Q: Which surface of bacterial small ribosomal subunit protein bS6 does this nanobody cover?

The target: MREYETVYIASPELSQTQVAALNQRIHDIIEKQGGRLFYARDMGMRTLAYPIQKSKKGIYTCLDYAAQGDVVSQIERVLRLDETILRFLTVLKQDEIDVEARAAEIIARGEGESAPQTSTDFQFEPESSIPEEDE

The starting binder: QVQLVESGGALVQPGGSLRLSCAASGFFSRILLMRWYRQAPGKEREWVAGMNYRGSVTSYEDSVKGRFTISRDDARNTVYLQMNSLKPEDTAVYYCNVEFPPGYWGQGTQVTVSS

Modelled complex:
């Protein structure tokens, strides 16, 4: 079973509840096909390299999961058909994993990585990707 | 609306035991990950223990291994932390963190271990 990372960018107008509902739908797709969603990390509001649908910002979510390739296609179909999703990108993180060993690794001190630190950096923006702070 | 409620924190003597509970309410989605953290005054919040959605995988910080046990009640979306052989250094506010997509935190429950 392979490990994938999907980053999606949602409309800045989405509520936390709406993002949670989308993530739950994706979780159901993964589990129905025997996969495992390891985490869904809220990466926050970030500035886009160029506006998408007149939005200069988007809400970034990072999904890390074990699945087979047809599950990825189903997830991407959901994201593609959802008009509140501005962009998404899926990368293969590892070709073959021990799902239980990977789950244990993630559980142990798995919180707190603000962005992926692997070759799977998904900086859609050449500019700053830090969340805006000074309001 | 989602709420996490920790309970069970108290003042206990060294060597004593406590059982903490974290109940998720107002929720319709599956809990993905469950973790306990603690924060002593003037220190950073540190991870203590965690378990996966099915309860089949657990992990512990080295200083609590063998003394603390994380468990769950699948039917009630409730996570427990059994704390045995408590030491003064275990004194902290204990936080439940539950990762649905996204993650949620409780308000914390105070555990104090002193004579």
């Amino acid at each position: 079973m392979r490990e994938y990372e999907t980053v999606y960018i949602a409309s800045p107008e989405l509520s936390q509840t709406q993002v949670a509902a989308l993530n739950q739908r994706i979780h159901d797709i993964i589990e129905k096909q025997g996969g495992r969603l390891f985490y869904a990390r809220d990466m926050g509001m970030r500035t886009l390299a160029y506006p998408i649908q007149k939005s200069k910002k988007g809400i970034y979510t990072c999904l890390d999961y074990a699945a087979q390739g047809d599950v990825v296609s189903q997830i991407e179909r959901v994201l593609r058909l959802d008009e509140t999703i501005l962009r998404f990108l899926t990368v293969l993180k590892q070709d073959e994993i021990d799902v239980e060993a990977r789950a244990a690794e993630i559980i142990a001190r798995g919180e707190g990585e603000s962005a992926p630190q692997t070759s799977t950096d998904f900086q859609f923006e050449p500019e700053s990707s830090i969340p805006e702070e000074d309001e | 609306q989602v709420q996490l409620v920790e309970s069970g924190g108290a003042l206990v003597q060294p060597g004593g035991s406590l059982r903490l509970s974290c109940a998720a309410s107002g929720f319709f989605s599956r809990i993905l990950l469950m973790r306990w953290y603690r924060q002593a005054p003037g220190k950073e919040r540190e991870w203590v223990a965690g378990m996966n959605y099915r309860g089949s995988v657990t992990s512990y910080e080295d200083s609590v291994k063998g003394r603390f046990t994380i468990s769950r009640d699948d039917a009630r979306n409730t996570v427990y932390l059994q704390m045995n052989s408590l030491k003064p250094e275990d004194t902290a506010v204990y936080y439940c963190n539950v990762e649905f997509p996204p993650g949620y935190w409780g308000q914390g429950t105070q555990v104090t271990v002193s004579s």

A: The site spans an early helix, a neighboring strand, and a later helix with its trailing loop. All structures and outcomes here come from computation, not from measurement.

Q: What does Asn52→Met, in the binder's CDR2, do?

A: It ranks higher and becomes the template. The starting binder has no reliable placement, whereas Met52 nestles against the target's Phe38, Ala103, Ile106 and Ile107. A flexible nonpolar chain probably suits this hydrophobic patch better than a polar amide.

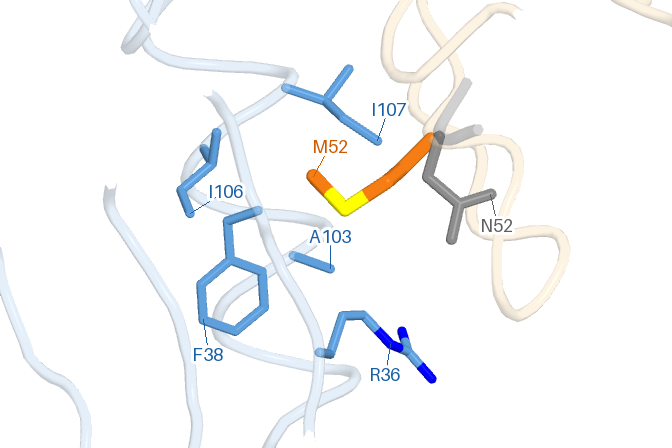
Asn52→Met near target Phe38, Ile106 and Ile107, with the old binder overlaid on the new pose, the old side chain gray, the new orange and target residues blue. Only one of the repeated predictions is pictured each time, with dashes for its possible hydrogen bonds; the text follows the consensus of the predictions, so the two can differ.

Q: And Arg35→Phe + Gly55→Ala + Ser59→Asn?

A: Predicted binding is far weaker, with no dependable pose. In the template, CDR1's Arg35 hydrogen-bonds to the target backbone at Ile106, Ile107 and Glu111. A phenyl ring cannot do that, although the CDR2 mutations may share the blame.

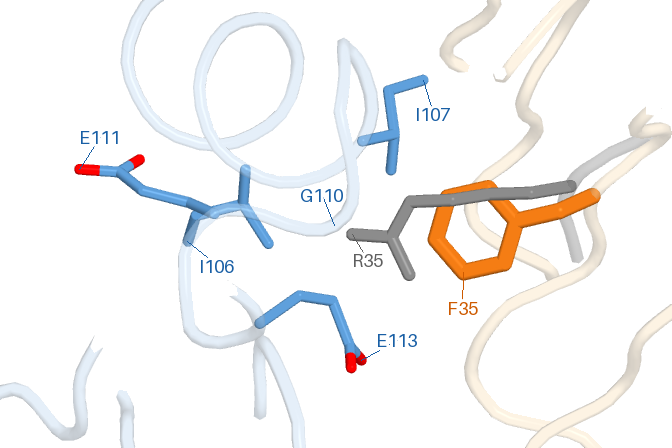
Arg35→Phe beside target Ile106, Ile107, Gly110 and Glu111.

Q: How does Gly55→Ser + Pro101→Thr + Pro102→Arg fare?

A: It is predicted to be beneficial and is carried forward. The binder shifts, and in CDR3, Thr101 pairs its backbone with the target's Ala40 and Asp42, while Arg102 forms a salt bridge with that aspartate. Proline lacks a backbone NH, so replacing it plausibly permits strand pairing. Binder Ser55 also gains a hydrogen bond to target Arg36, and the contributions cannot be separated.

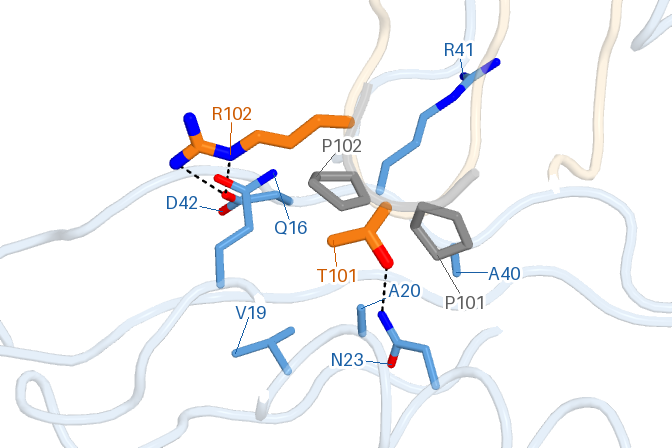
Pro101→Thr + Pro102→Arg with target Ala40, Arg41 and Asp42.

Q: What about Tyr104→Leu, further along CDR3?

A: This variant ranks lower. The tyrosine only grazes target Gln16, and leucine finds no lasting partner. The pose moves, and binder Phe28 and Arg30 lose contacts with the early helix, so the ring may matter indirectly by supporting the loops.

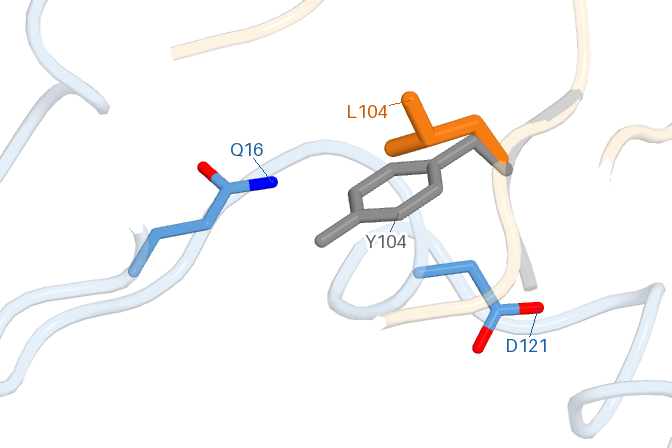
Tyr104→Leu with target Gln16 and Asp121, the old binder superimposed on the new pose.

Q: What happens with Ser59→Gln + Glu99→Met?

A: Predicted affinity decreases. Gln59 fits more closely against target Ala104 and Ile107, but in CDR3, Met99 rests on target Gly112 and gives up glutamate's salt bridge to target Arg41. Losing that charge pair may outweigh the added packing.

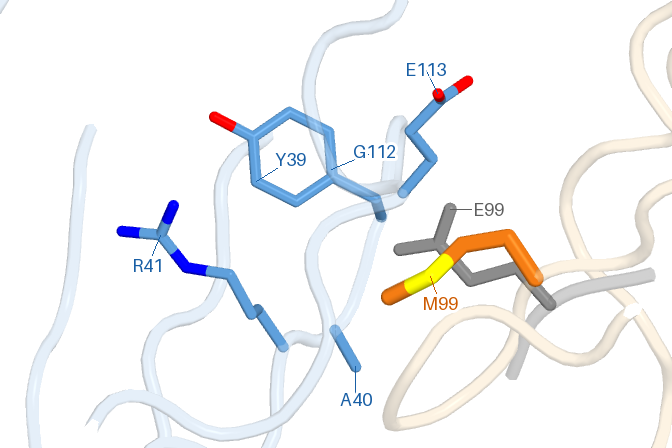
Glu99→Met near target Arg41 and Gly112.

Q: And Arg30→Leu + Leu33→Pro in CDR1?

A: The pair is predicted to be severely damaging. Arg30's hydrogen bonds to target Gln24 and His27 vanish, as does its salt bridge to target Asp28. Position 33 trades the target's Ile106 for Tyr39, and binder Leu32 loses packing on the strand. Lost polar contacts and a loop distorted by proline could both contribute.

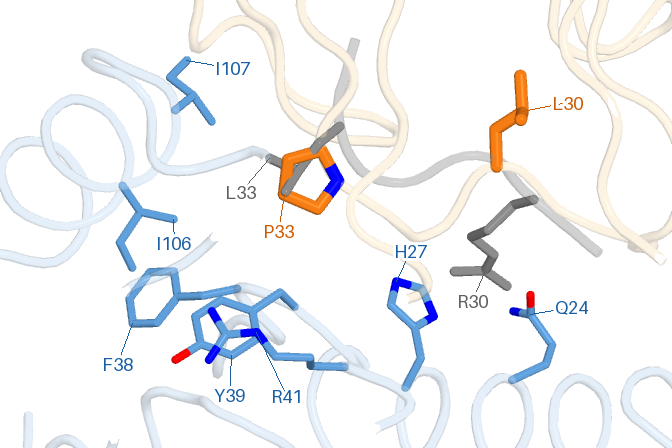
Arg30→Leu + Leu33→Pro with target Gln24, His27, Tyr39 and Ile106.

Q: Where does Tyr53→Arg + Phe100→Tyr + Thr101→Pro rank?

A: Much lower. Pro101 loses the backbone hydrogen bonds to target Ala40 and Asp42, a likely cause. However, Tyr100 also sits more loosely on target Asn23 than phenylalanine does, and Arg53 loses tyrosine's faint contact with the early helix.

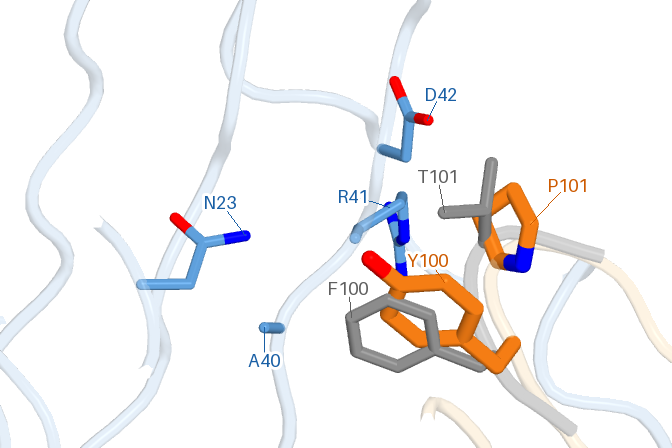
Phe100→Tyr + Thr101→Pro near target Asn23, Ala40 and Asp42, the old binder overlaid on the new pose.

Q: What does Gly50→Asn do alone?

A: It is predicted to be strongly deleterious, leaving the binder's placement uncertain. This CDR2 glycine lies just within reach of target Ile107, so there may be no room for a larger side chain.

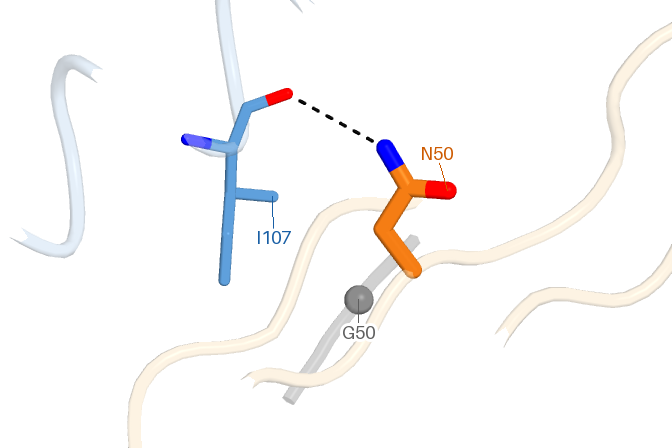
Gly50→Asn beside target Ile107.

Q: How about Ser29→Asp + Ser56→Gly?

A: Predicted binding is stronger, making this the template. The mutated residues' contacts do not explain why: Asp29 merely brushes target Gln24, and position 56 has no stable contact before or after. Elsewhere, binder Arg54 takes over the hydrogen bond to target His27 from binder Arg30, which loses its salt bridge and settles against target Ala20.

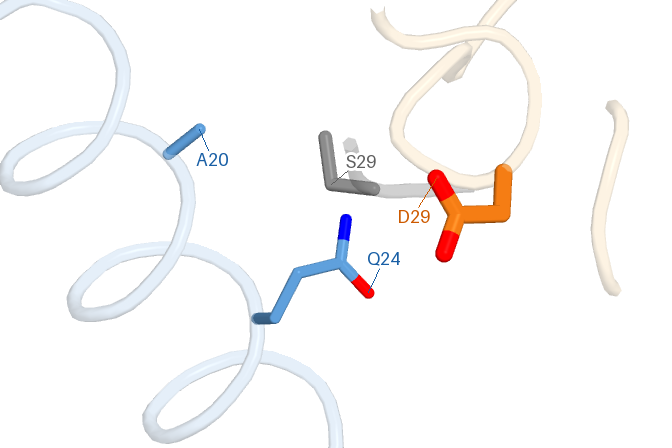
Ser29→Asp near target Ala20 and Gln24.

Q: And Arg30→Ser + Leu33→Asp?

A: Predicted affinity decreases sharply, and no trustworthy pose emerges. The template's Leu33 lies against target Ile106 and Ile107, where burying a carboxylate would probably be costly. Shortening Arg30 may also remove support at target Ala20 and Gln24.

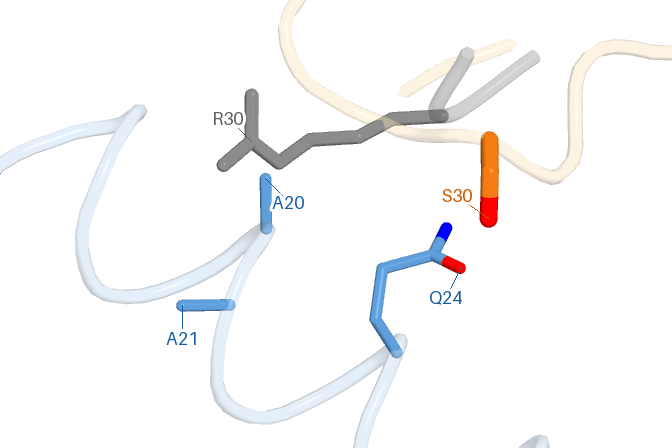
Arg30→Ser near target Ala20 and Gln24, the variant overlaid on the template's pose.

Q: What comes of Arg35→Lys + Thr101→Leu?

A: The variant ranks far lower. Lys35 keeps the hydrogen bond to target Ile107's backbone but loses the one to its neighbor Ile106. Leu101 preserves strand pairing and reaches target Gln16 and Val19. Arginine's forked tip may cap the helix end better than lysine's amine, though leucine's bulk could also be at fault.

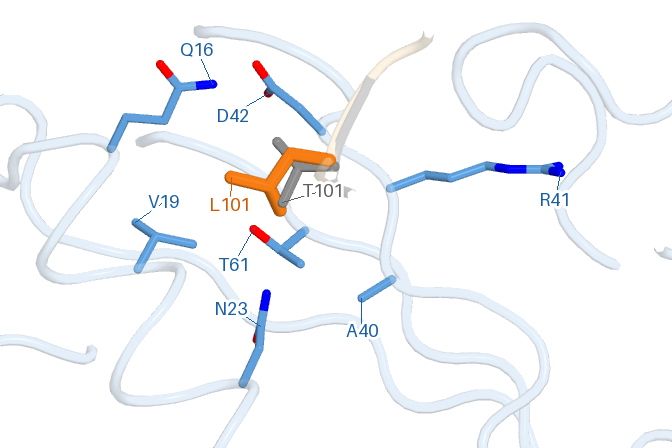
Thr101→Leu with target Gln16, Val19, Ala40 and Asp42.

Q: What about Leu33→Tyr by itself?

A: Predicted binding is weaker. Tyrosine keeps leucine's partners and adds packing and a hydrogen bond at target Phe38, but binder Met52 loses its own contact with that ring, and binder Ser55 and Ser59 lose packing too. The larger side chain seems to crowd out CDR2.

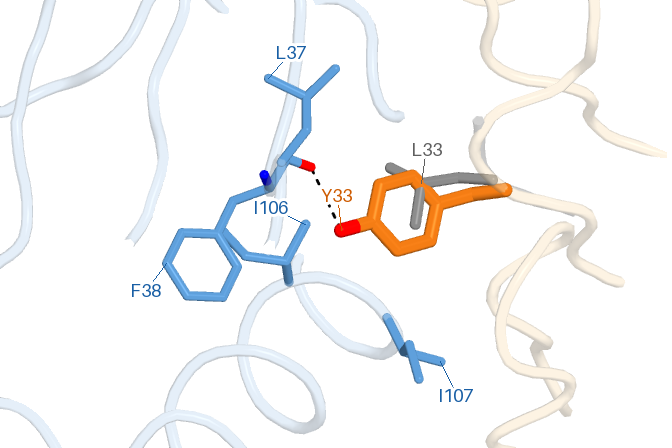
Leu33→Tyr beside target Phe38, Ile106 and Ile107.

Q: And Ser55→Gly + Thr101→Pro + Arg102→Pro?

A: Restoring these starting residues is predicted to be highly damaging. The backbone pairing and salt bridge with target Asp42 disappear, and the binder shifts, leaving the prolines near target Ala20. This supports the idea that CDR3's grip on the strand matters, although position 55 again changes alongside it.

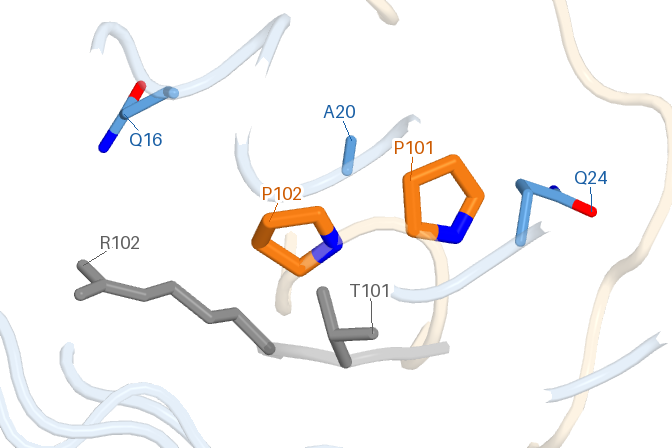
Thr101→Pro + Arg102→Pro near target Gln16, Ala20 and Gln24, the old binder superimposed on the new pose.

Q: How does Leu33→Ile + Phe100→Leu compare?

A: It is predicted to be advantageous and becomes the template. Ile33 stays on target Ile107 but leaves the adjacent Ile106, while Leu100, like the phenylalanine, only skims target Ala40. Binder Arg30 also loses its packing against target Gln24, so the contacts do not account for the gain.

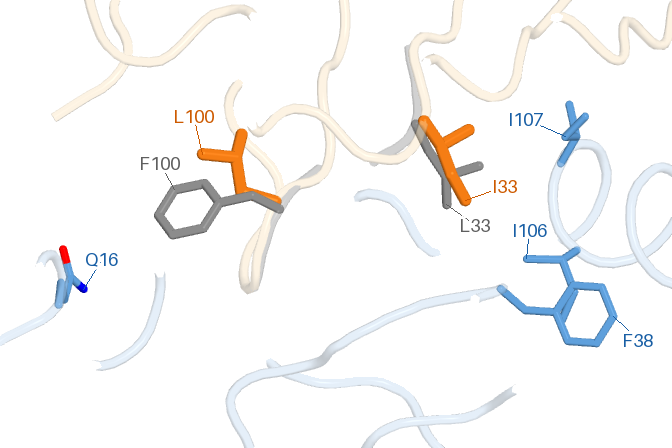
Leu33→Ile + Phe100→Leu with target Gln16, Phe38, Ile106 and Ile107.

Q: What about Arg54→Asn + Ser59→Ile + Gly103→Glu?

A: Predicted affinity decreases greatly. CDR2's Arg54 forms salt bridges with target Asp28 and Glu31, whereas neutral Asn54 offers only hydrogen bonds, to target His27 and Glu31. Ile59 keeps serine's partners, Glu103 approaches target Glu113, and the pose shifts. Both lost attraction and new repulsion are plausible causes.

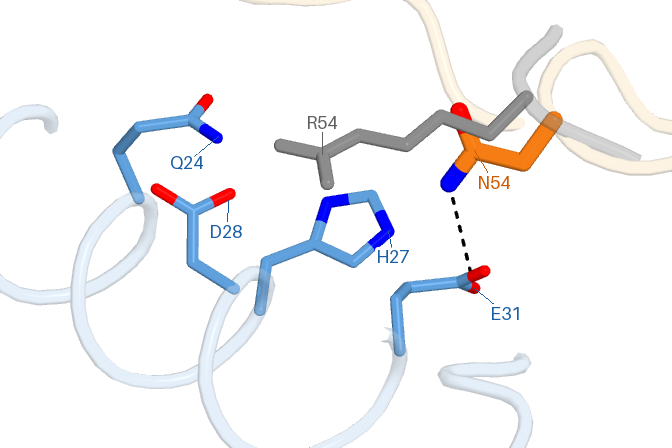
Arg54→Asn beside target His27, Asp28 and Glu31.

Q: And Gly50→Leu + Arg54→His + Leu100→Ile?

A: It ranks far lower and cannot be placed with confidence. Histidine is shorter than arginine and mostly neutral, so it is unlikely to keep those salt bridges. Yet Leu50 fills a position where asparagine alone is predicted to be very damaging, so the cause stays unresolved.

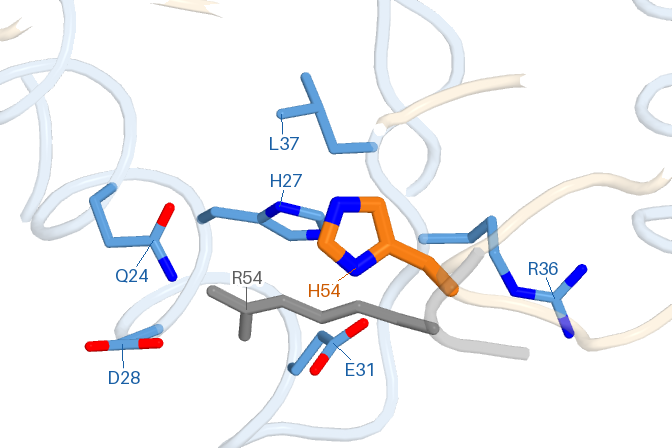
Arg54→His near target His27, Asp28 and Glu31, the variant overlaid on the template's pose.

Q: Which design ranks highest overall?

A: The one carrying Ser29→Asp + Leu33→Ile + Asn52→Met + Gly55→Ser + Ser56→Gly + Phe100→Leu + Pro101→Thr + Pro102→Arg. It ranks far higher than the start, with a confidently predicted interface.

Its sequence: QVQLVESGGALVQPGGSLRLSCAASGFFDRILIMRWYRQAPGKEREWVAGMMYRSGVTSYEDSVKGRFTISRDDARNTVYLQMNSLKPEDTAVYYCNVELTRGYWGQGTQVTVSS

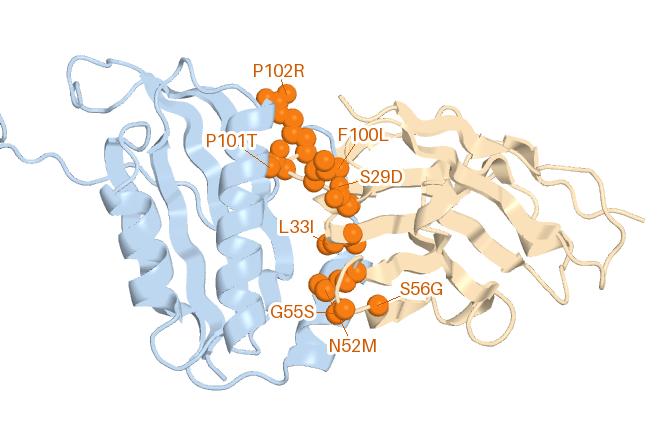
The whole final complex, with the target pale blue, the binder pale orange and side chains differing from the start as orange spheres.

Q: So what does this target want from a binder?

A: The predictions favor nonpolar side chains of moderate size over the target's Phe38, Ile106 and Ile107. The binder supplies Met52, the only gain traced to a single mutation, and Ile33, with framework Trp47 alongside and Gly50 apparently leaving room.

Around that patch, they favor matched polar groups: binder Arg35 at the backbone ending the later helix, binder Arg54 facing target Asp28 and Glu31, binder Glu99 facing target Arg41, and binder Arg102 facing target Asp42. Binder position 101 fares best with a backbone free to pair with the strand, as threonine's is.

They disfavor asparagine at binder position 50, tyrosine at 33 and leucine at 104. Less certainly, since the mutations come in groups, they disfavor proline at 33 or 101, aspartate at 33, and replacing the binder's Arg30 or those matched charged residues.